# Reshaping a nanobody interface, side chain by side chain

Our target is a putative pterin-4-alpha-carbinolamine dehydratase from Pseudomonadota.

Here is its sequence: MTDLIHQSCKPLASGTPALPDSNITTLLQQLHDDWSVQQQPPELLRSFRFKNYYQTMAFVNALAWIAHQEDHHPELEVSYNRCVVHFSTHSIGGISENDFICAAKTDALLATPTEQVKTES

And here is our starting nanobody, numbered sequentially along the chain: EVQLVESGGGVVQPGGSLRLSCAASGFTISRYGMYWYRQAAGIERELIASINYYGVTLYVDSVKGRFTISRDNSENTMYLQMNSLRAEDTGLYYCAAFILESGEIDLYWGQGTLVTVSS

A model of the two together, with the target as the first chain:
Amino acid sequence: MTDLIHQSCKPLASGTPALPDSNITTLLQQLHDDWSVQQQPPELLRSFRFKNYYQTMAFVNALAWIAHQEDHHPELEVSYNRCVVHFSTHSIGGISENDFICAAKTDALLATPTEQVKTES
Amino acid sequence: EVQLVESGGGVVQPGGSLRLSCAASGFTISRYGMYWYRQAAGIERELIASINYYGVTLYVDSVKGRFTISRDNSENTMYLQMNSLRAEDTGLYYCAAFILESGEIDLYWGQGTLVTVSS
């Protein structure tokens, strides 16, 4: 099974169904635990918190480069220290594998404590 | 401790070249997006180039085609090759990374390395 981060978003054929709940549950296991699924509207979302507005907007710029590369764009809620990222696929009215691919690549923009060498100085 | 140390800046003539280095410690650069910023006098730092987890590079229009970002994972070091330098490229250059600690994201960068393009 190829993990999400190594895949690329693909155009979806007209009439492609949204992912069923069982696929969503499986794919969530490949993402950071902070991603969640809402149902109305059906979206994959995560909130990111920052020290200040400059750092928030730096993250938004990095995310925009992923969205451009994948030709798959999120909706964003931005305040001075927070960005909420919403992925959905408008052409199918729901959540697709492309949403999960882009979410995994968004996670890869950041280091997490579980991925760092311990730095006890 | 996360540290980023920039080096390789100097004085060059217009049309010249420089290669900047960013030595990283406290994390493994191959697993993360890495970024170059620059700061001209009287201006806030601006993002100019990035390399993502997959090795895909992006550049702002003003440097596209002249600058090349790369990394050497065995040395945990990122590079910025700057060609066809212009006076407007003068500034302090920083490498950067986003680090998540205790539920908050922080953008780390080093002290910077100065590039001066003058005749």

Every structure and every shift in binding comes from a model's prediction of the interface, and none is measured.

## 1. Leucine 58 to histidine

We begin in the nanobody's CDR2, changing leucine 58 to histidine, and the modelled interaction gets weaker than in the starting design, our reference. Leu58 rests against Trp65 on a target helix. The histidine version cannot be placed reliably, so we can only infer that a polar ring is a poorer partner for that broad aromatic surface.

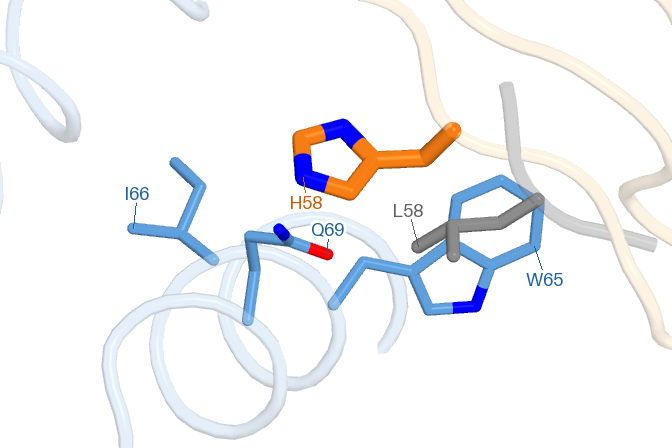
Leucine 58 to histidine, with the old side chain in gray, the new one in orange, and the target's Trp65, Ile66 and Gln69 in blue. Each close-up shows one of several predicted models, with close polar atoms joined by dashes; only those that persist from model to model count as bonds in the text.

## 2. Leucine 58 to tyrosine

Now take leucine 58 to tyrosine, and the predicted interaction holds level. Tyrosine keeps the contact with the target's Trp65, and elsewhere the binder's Val2 meets the target's Pro113. Taking both candidates together, ample hydrophobic surface seems to matter more here than exact shape. We stay with leucine.

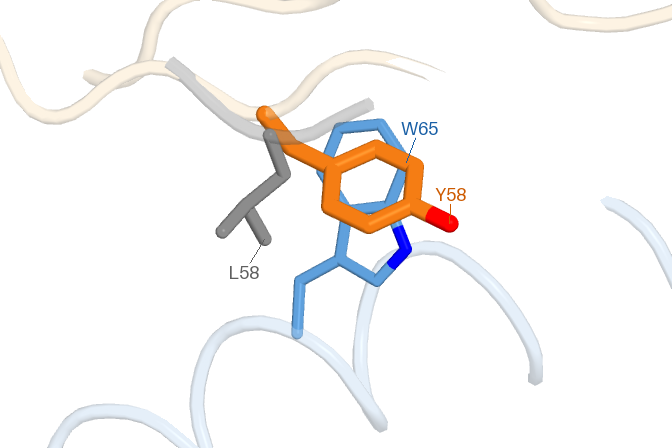
Leucine 58 to tyrosine, beside the target's Trp65.

## 3. Isoleucine 105 to methionine

Over in CDR3, changing isoleucine 105 to methionine weakens the modelled interaction. Ile105 nestles against the target's Phe48, Phe50 and Leu110, while its backbone hydrogen-bonds to that of the target's Arg49. Methionine's contacts are uncertain. It is hydrophobic too, so perhaps this site prefers isoleucine's stiffer, branched shape, which suits pairing with a strand.

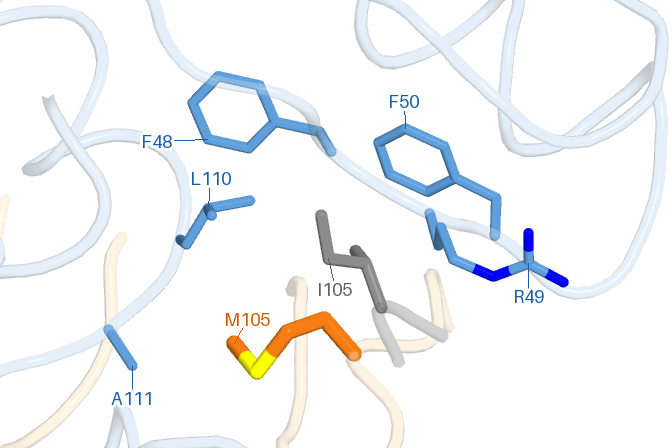
Isoleucine 105 to methionine, among the target's Phe48, Arg49, Phe50 and Leu110.

## 4. Tyrosine 32 to lysine

In CDR1 we change tyrosine 32 to lysine, and predicted binding stays about the same. Tyrosine touches the target's Leu110 and Ala111, whereas lysine keeps only Ala111. Apparently the aromatic ring is dispensable in this setting, but with nothing gained, the reference stands.

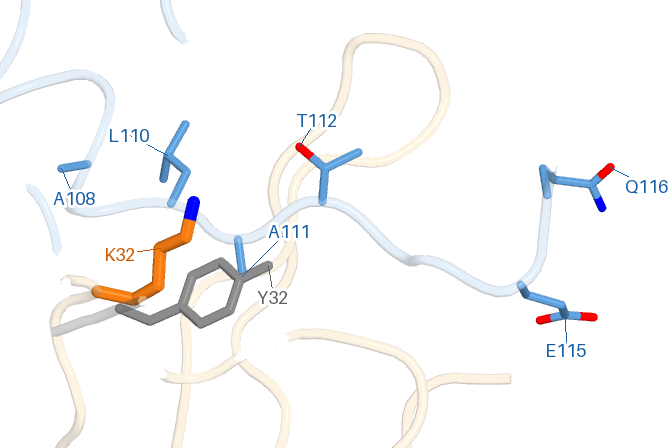
Tyrosine 32 to lysine, near the target's Leu110, Ala111 and Glu115.

## 5. Tyrosine 53 to lysine, phenylalanine 98 to valine

This candidate pairs tyrosine 53 to lysine with phenylalanine 98 to valine, and the modelled interaction gets weaker. In the reference, CDR2's Tyr53 lies against the target's Ile5 and Ala108, and CDR3's Phe98 against its Ala58, Phe59 and Leu110. Removing two rings plausibly costs hydrophobic packing, but we have no dependable structure and cannot separate the changes.

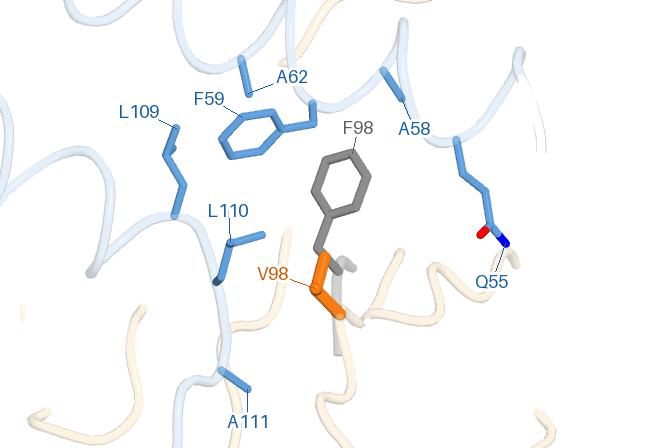
Phenylalanine 98 to valine, with the target's Ala58, Phe59 and Leu110.

## 6. Tyrosine 32 to valine

Changing tyrosine 32 to valine makes no real difference to the computed interaction. Small as it is, valine still reaches the target's Leu110 and Ala111, and the binder's Val2 again picks up the target's Pro113. A modest nonpolar surface seems sufficient here. The reference keeps its tyrosine.

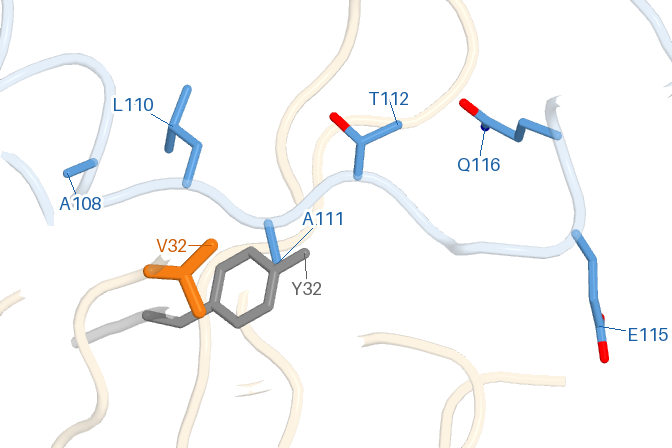
Tyrosine 32 to valine, alongside the target's Leu110, Ala111 and Thr112.

## 7. Tyrosine 35 to tryptophan

When we change tyrosine 35 to tryptophan in CDR1, the predicted interaction loses strength. Tyr35 sits against Ala62 on a target helix. The model offers no trustworthy arrangement for tryptophan, though one reasonable guess is that the double ring is too bulky for this space.

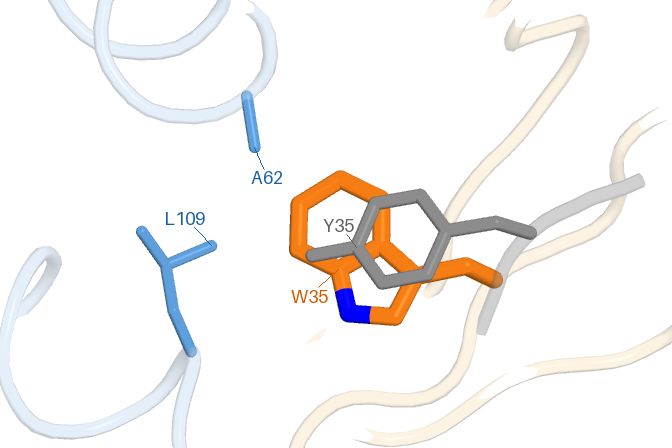
Tyrosine 35 to tryptophan, with the target's Ala62 and Leu109.

## 8. Glycine 33 to valine

Still in CDR1, glycine 33 to valine leaves the modelled interaction much as it was. Glycine only grazes the target's Ala108 and Leu109, and valine packs against both. Meanwhile the binder's Tyr32 gains the target's Thr112, and the binder's Tyr54 loses the target's Lys105. The added packing brings no net benefit, so we keep glycine.

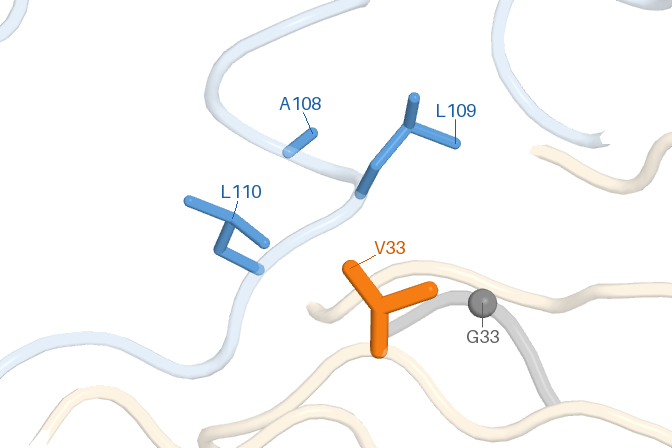
Glycine 33 to valine, next to the target's Ala108, Leu109 and Leu110.

## 9. Leucine 100 to glutamate

Next comes leucine 100 to glutamate in CDR3, and the modelled interaction gets stronger. Leu100 makes a backbone hydrogen bond with the target's Ala111. Glutamate gives that up and merely brushes the target's His32 and Arg46. Attraction to the arginine might help, but such faint contacts don't explain the gain.

This becomes our reference, and notice that CDR1 now sits differently. The backbones of its Arg31 and Gly33 hydrogen-bond to those of the target's Thr112 and Leu110, respectively.

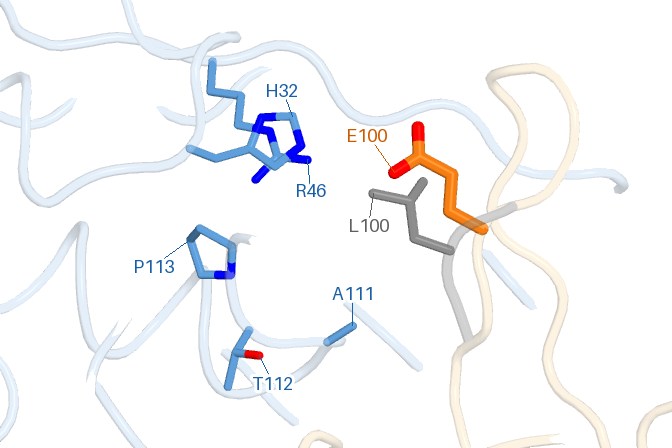
Leucine 100 to glutamate, with the target's His32, Arg46 and Ala111.

## 10. Tyrosine 53 to arginine, phenylalanine 98 to methionine

With Glu100 in place, we change tyrosine 53 to arginine and phenylalanine 98 to methionine, and predicted binding gets much weaker. In the reference, Tyr53 meets the target's Ala108 and Thr112, and Phe98 still covers its Ala58, Phe59 and Leu110. The new contacts are unresolved. Flexible chains may be poor substitutes for flat rings, though either change could be responsible.

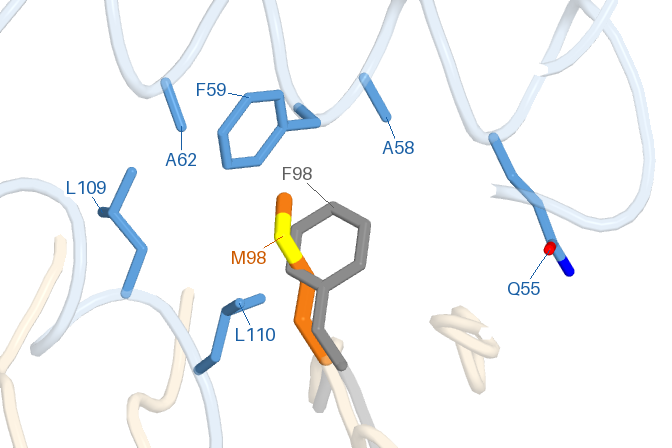
Phenylalanine 98 to methionine, near the target's Ala58, Phe59 and Leu110.

## 11. Leucine 107 to phenylalanine

Changing leucine 107 to phenylalanine in CDR3 sharply weakens the computed interaction. Leu107 leans on the target's Gln55 and also hydrogen-bonds to it through the binder's backbone. We get no reliable structure for this candidate, but a larger, rigid ring could push that backbone away from its partner.

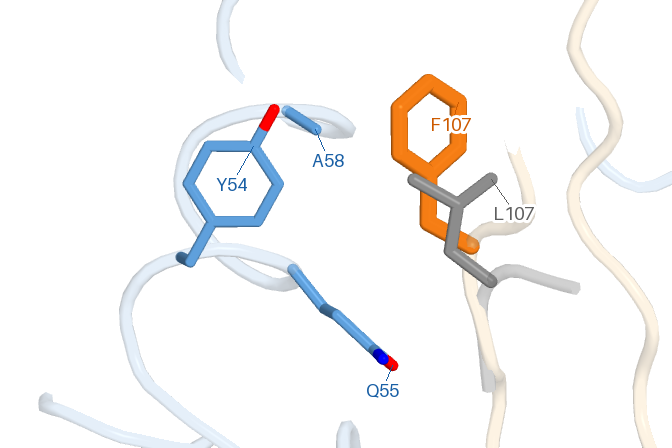
Leucine 107 to phenylalanine, beside the target's Tyr54, Gln55 and Ala58.

## 12. Arginine 31 to histidine

Back in CDR1, we take arginine 31 to histidine, and the modelled interaction is essentially unchanged. The backbone hydrogen bond to the target's Thr112 survives, and histidine adds packing and a hydrogen bond with the target's Glu115. Perhaps the backbone, which both residues supply, matters most. Arginine stays.

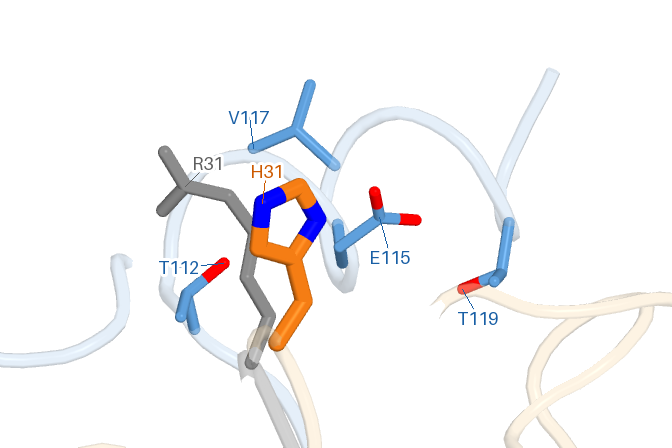
Arginine 31 to histidine, with the target's Thr112 and Glu115.

## 13. Asparagine 52 to isoleucine

With asparagine 52 to isoleucine in CDR2, predicted binding hardly moves. Asn52 rests on the target's Ala108, while isoleucine only skims that residue, Ile66 and Leu109. Elsewhere, CDR1 loses its backbone bonds to the target's Thr112 and Leu110, and the binder's Phe98 gains one to the target's Ala111. These shifts may cancel out, and we keep asparagine.

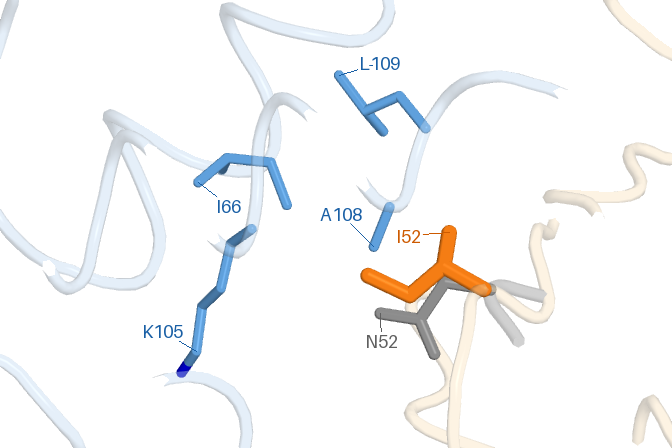
Asparagine 52 to isoleucine, near the target's Ile66, Ala108 and Leu109.

## 14. Tyrosine 32 to asparagine

Now we change tyrosine 32 to asparagine, and the modelled interaction weakens. Tyr32 contacts the target's Ala111, and where asparagine would sit is unclear. Remember that lysine and valine are tolerated, although in the earlier reference. Both offer more nonpolar surface than asparagine, which may be what that alanine needs.

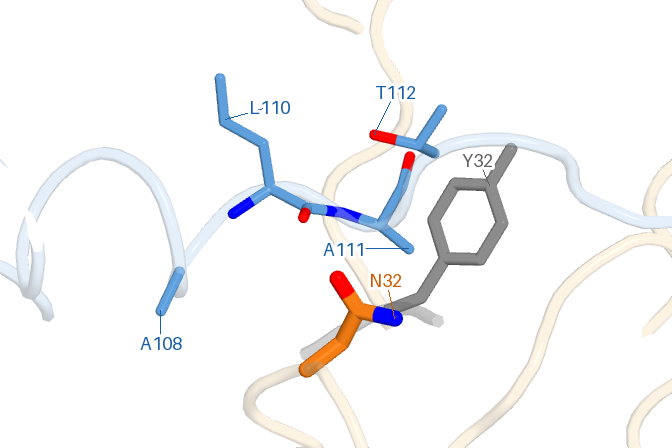
Tyrosine 32 to asparagine, by the target's Leu110, Ala111 and Thr112.

## 15. Tyrosine 53 to phenylalanine

Tyrosine 53 to phenylalanine gives us a weaker predicted interaction. Tyr53 lies against the target's Ala108 and Thr112, and all we remove is its hydroxyl, yet the model no longer settles on a clear arrangement. The hydroxyl seems to matter, but we see no hydrogen bond from it, so the contacts leave this unexplained.

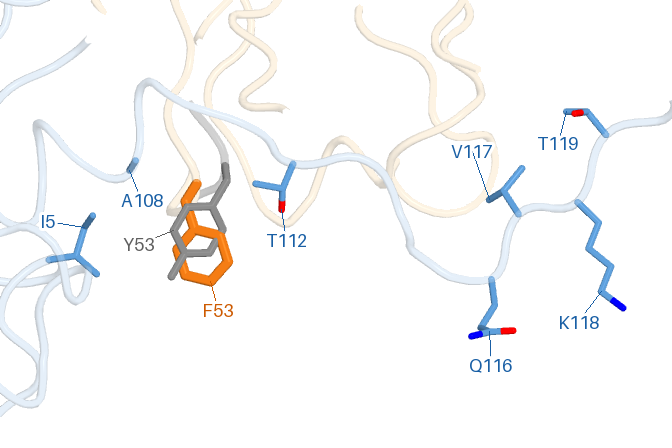
Tyrosine 53 to phenylalanine, with the target's Ile5, Ala108 and Thr112.

## 16. Glycine 33 to lysine, isoleucine 105 to asparagine

Combine glycine 33 to lysine with isoleucine 105 to asparagine, and the modelled interaction becomes far weaker. Without a credible new structure, we reason from the reference. Lysine might crowd the backbone bond between Gly33 and the target's Leu110, while asparagine would put a polar amide against the target's Phe48, Phe50 and Leu110. Either or both could do the damage.

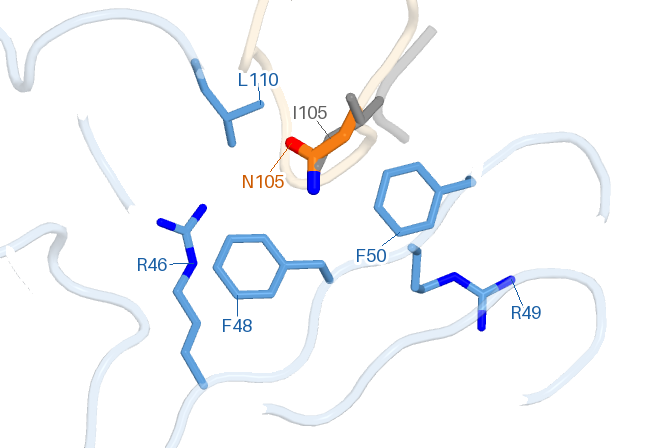
Isoleucine 105 to asparagine, laid onto the reference's pose, with the target's Phe48, Arg49, Phe50 and Leu110.

## 17. Glycine 33 to alanine

Here we change glycine 33 to alanine, and the modelled interaction gets much stronger. Alanine keeps the backbone hydrogen bond to the target's Leu110 and adds packing against its Leu109. The methyl group probably fills a small gap, and it may also steady the backbone.

Why does valine bring no such gain? Its extra bulk may offset the benefit, but that candidate also lacks Glu100, so the comparison is imperfect. Ala33 joins Glu100 in the reference.

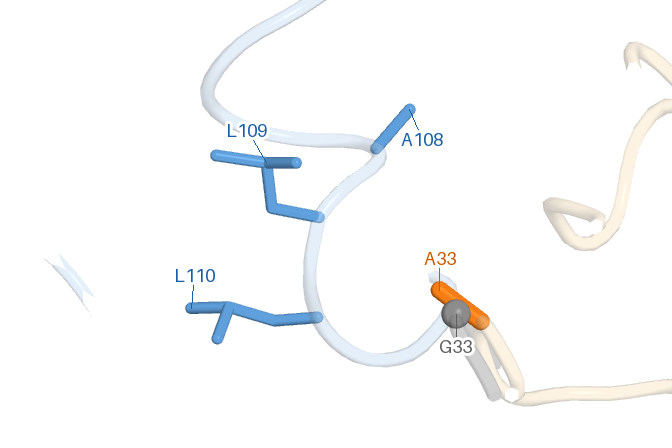
Glycine 33 to alanine, beside the target's Ala108, Leu109 and Leu110.

## 18. Tyrosine 32 to histidine, glutamate 104 to isoleucine

Together, tyrosine 32 to histidine and glutamate 104 to isoleucine strengthen the predicted interaction. Histidine keeps tyrosine's contact with the target's Ala111 but drops the one with Glu115. In CDR3, Glu104 scarcely reaches the target, whereas isoleucine settles against its Phe50 and Lys51. That packing is a tempting explanation, but neither change is tested alone. We carry both forward.

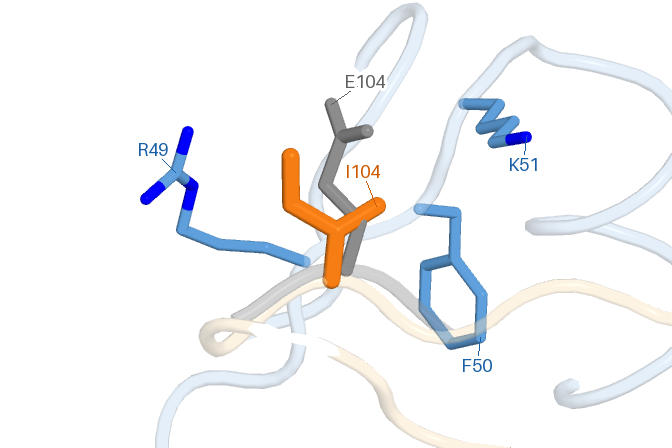
Glutamate 104 to isoleucine, with the target's Arg49, Phe50 and Lys51.

## 19. Alanine 33 to proline, isoleucine 104 to glutamate

We change alanine 33 to proline and isoleucine 104 to glutamate, and the computed interaction weakens greatly. The new geometry is uncertain. Proline has no backbone amide hydrogen and could disrupt the bond to the target's Leu110, while glutamate probably gives up the packing against its Phe50 and Lys51. We cannot apportion the loss, and we keep neither change.

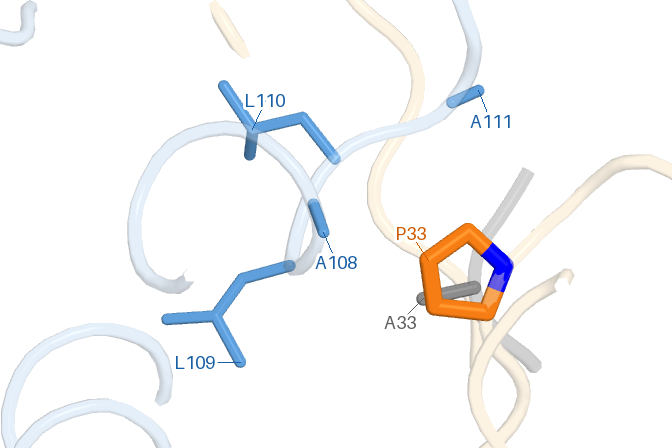
Alanine 33 to proline, near the target's Ala108, Leu109, Leu110 and Ala111.

## What this target wants from a binder

Our best design is candidate 18, carrying His32, Ala33, Glu100 and Ile104. Its modelled interaction is much stronger than the starting design's, though confidence in the predicted interface is only moderate.

Here is its sequence: EVQLVESGGGVVQPGGSLRLSCAASGFTISRHAMYWYRQAAGIERELIASINYYGVTLYVDSVKGRFTISRDNSENTMYLQMNSLRAEDTGLYYCAAFIEESGIIDLYWGQGTLVTVSS

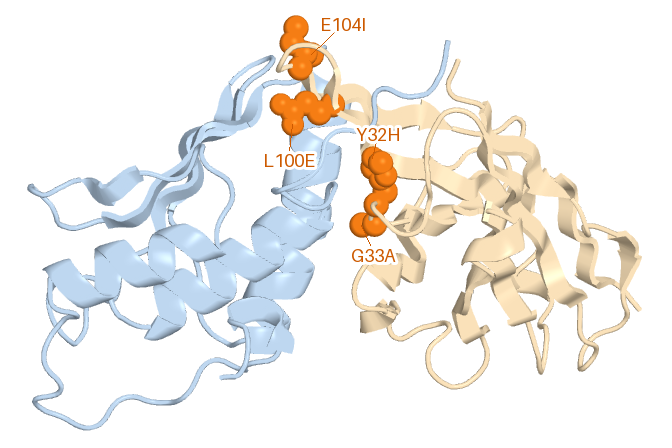
The whole final complex, with the target in pale blue, the binder in pale orange, and side chains that differ from the start as orange spheres.

So what do the predictions favor? In CDR1, they favor a backbone that pairs with the target's Leu110 and Thr112, with a small alanine at binder position 33 against the target's Leu109. Positions 31 and 32 of the binder are more forgiving.

In CDR3, they favor branched, hydrophobic Ile105 against the target's Phe48, Phe50 and Leu110, and Leu107 at its Gln55. The binder's Asp106 keeps a salt bridge to the target's Lys51, although we never test it. Aromatic Phe98 and hydrophobic Ile104 look useful, on the evidence of paired changes only. Glu100 is favored for unclear reasons, as is tyrosine at position 53 in CDR2. Position 58 does equally well with leucine or tyrosine against the target's Trp65.

And what do the predictions steer us away from in the binder? Polar replacements such as asparagine at 32 or histidine at 58, bulkier rings at 35 or 107, and flexible methionine at 105. They favor adding nonpolar surface in small steps, while leaving room for the backbones to pair.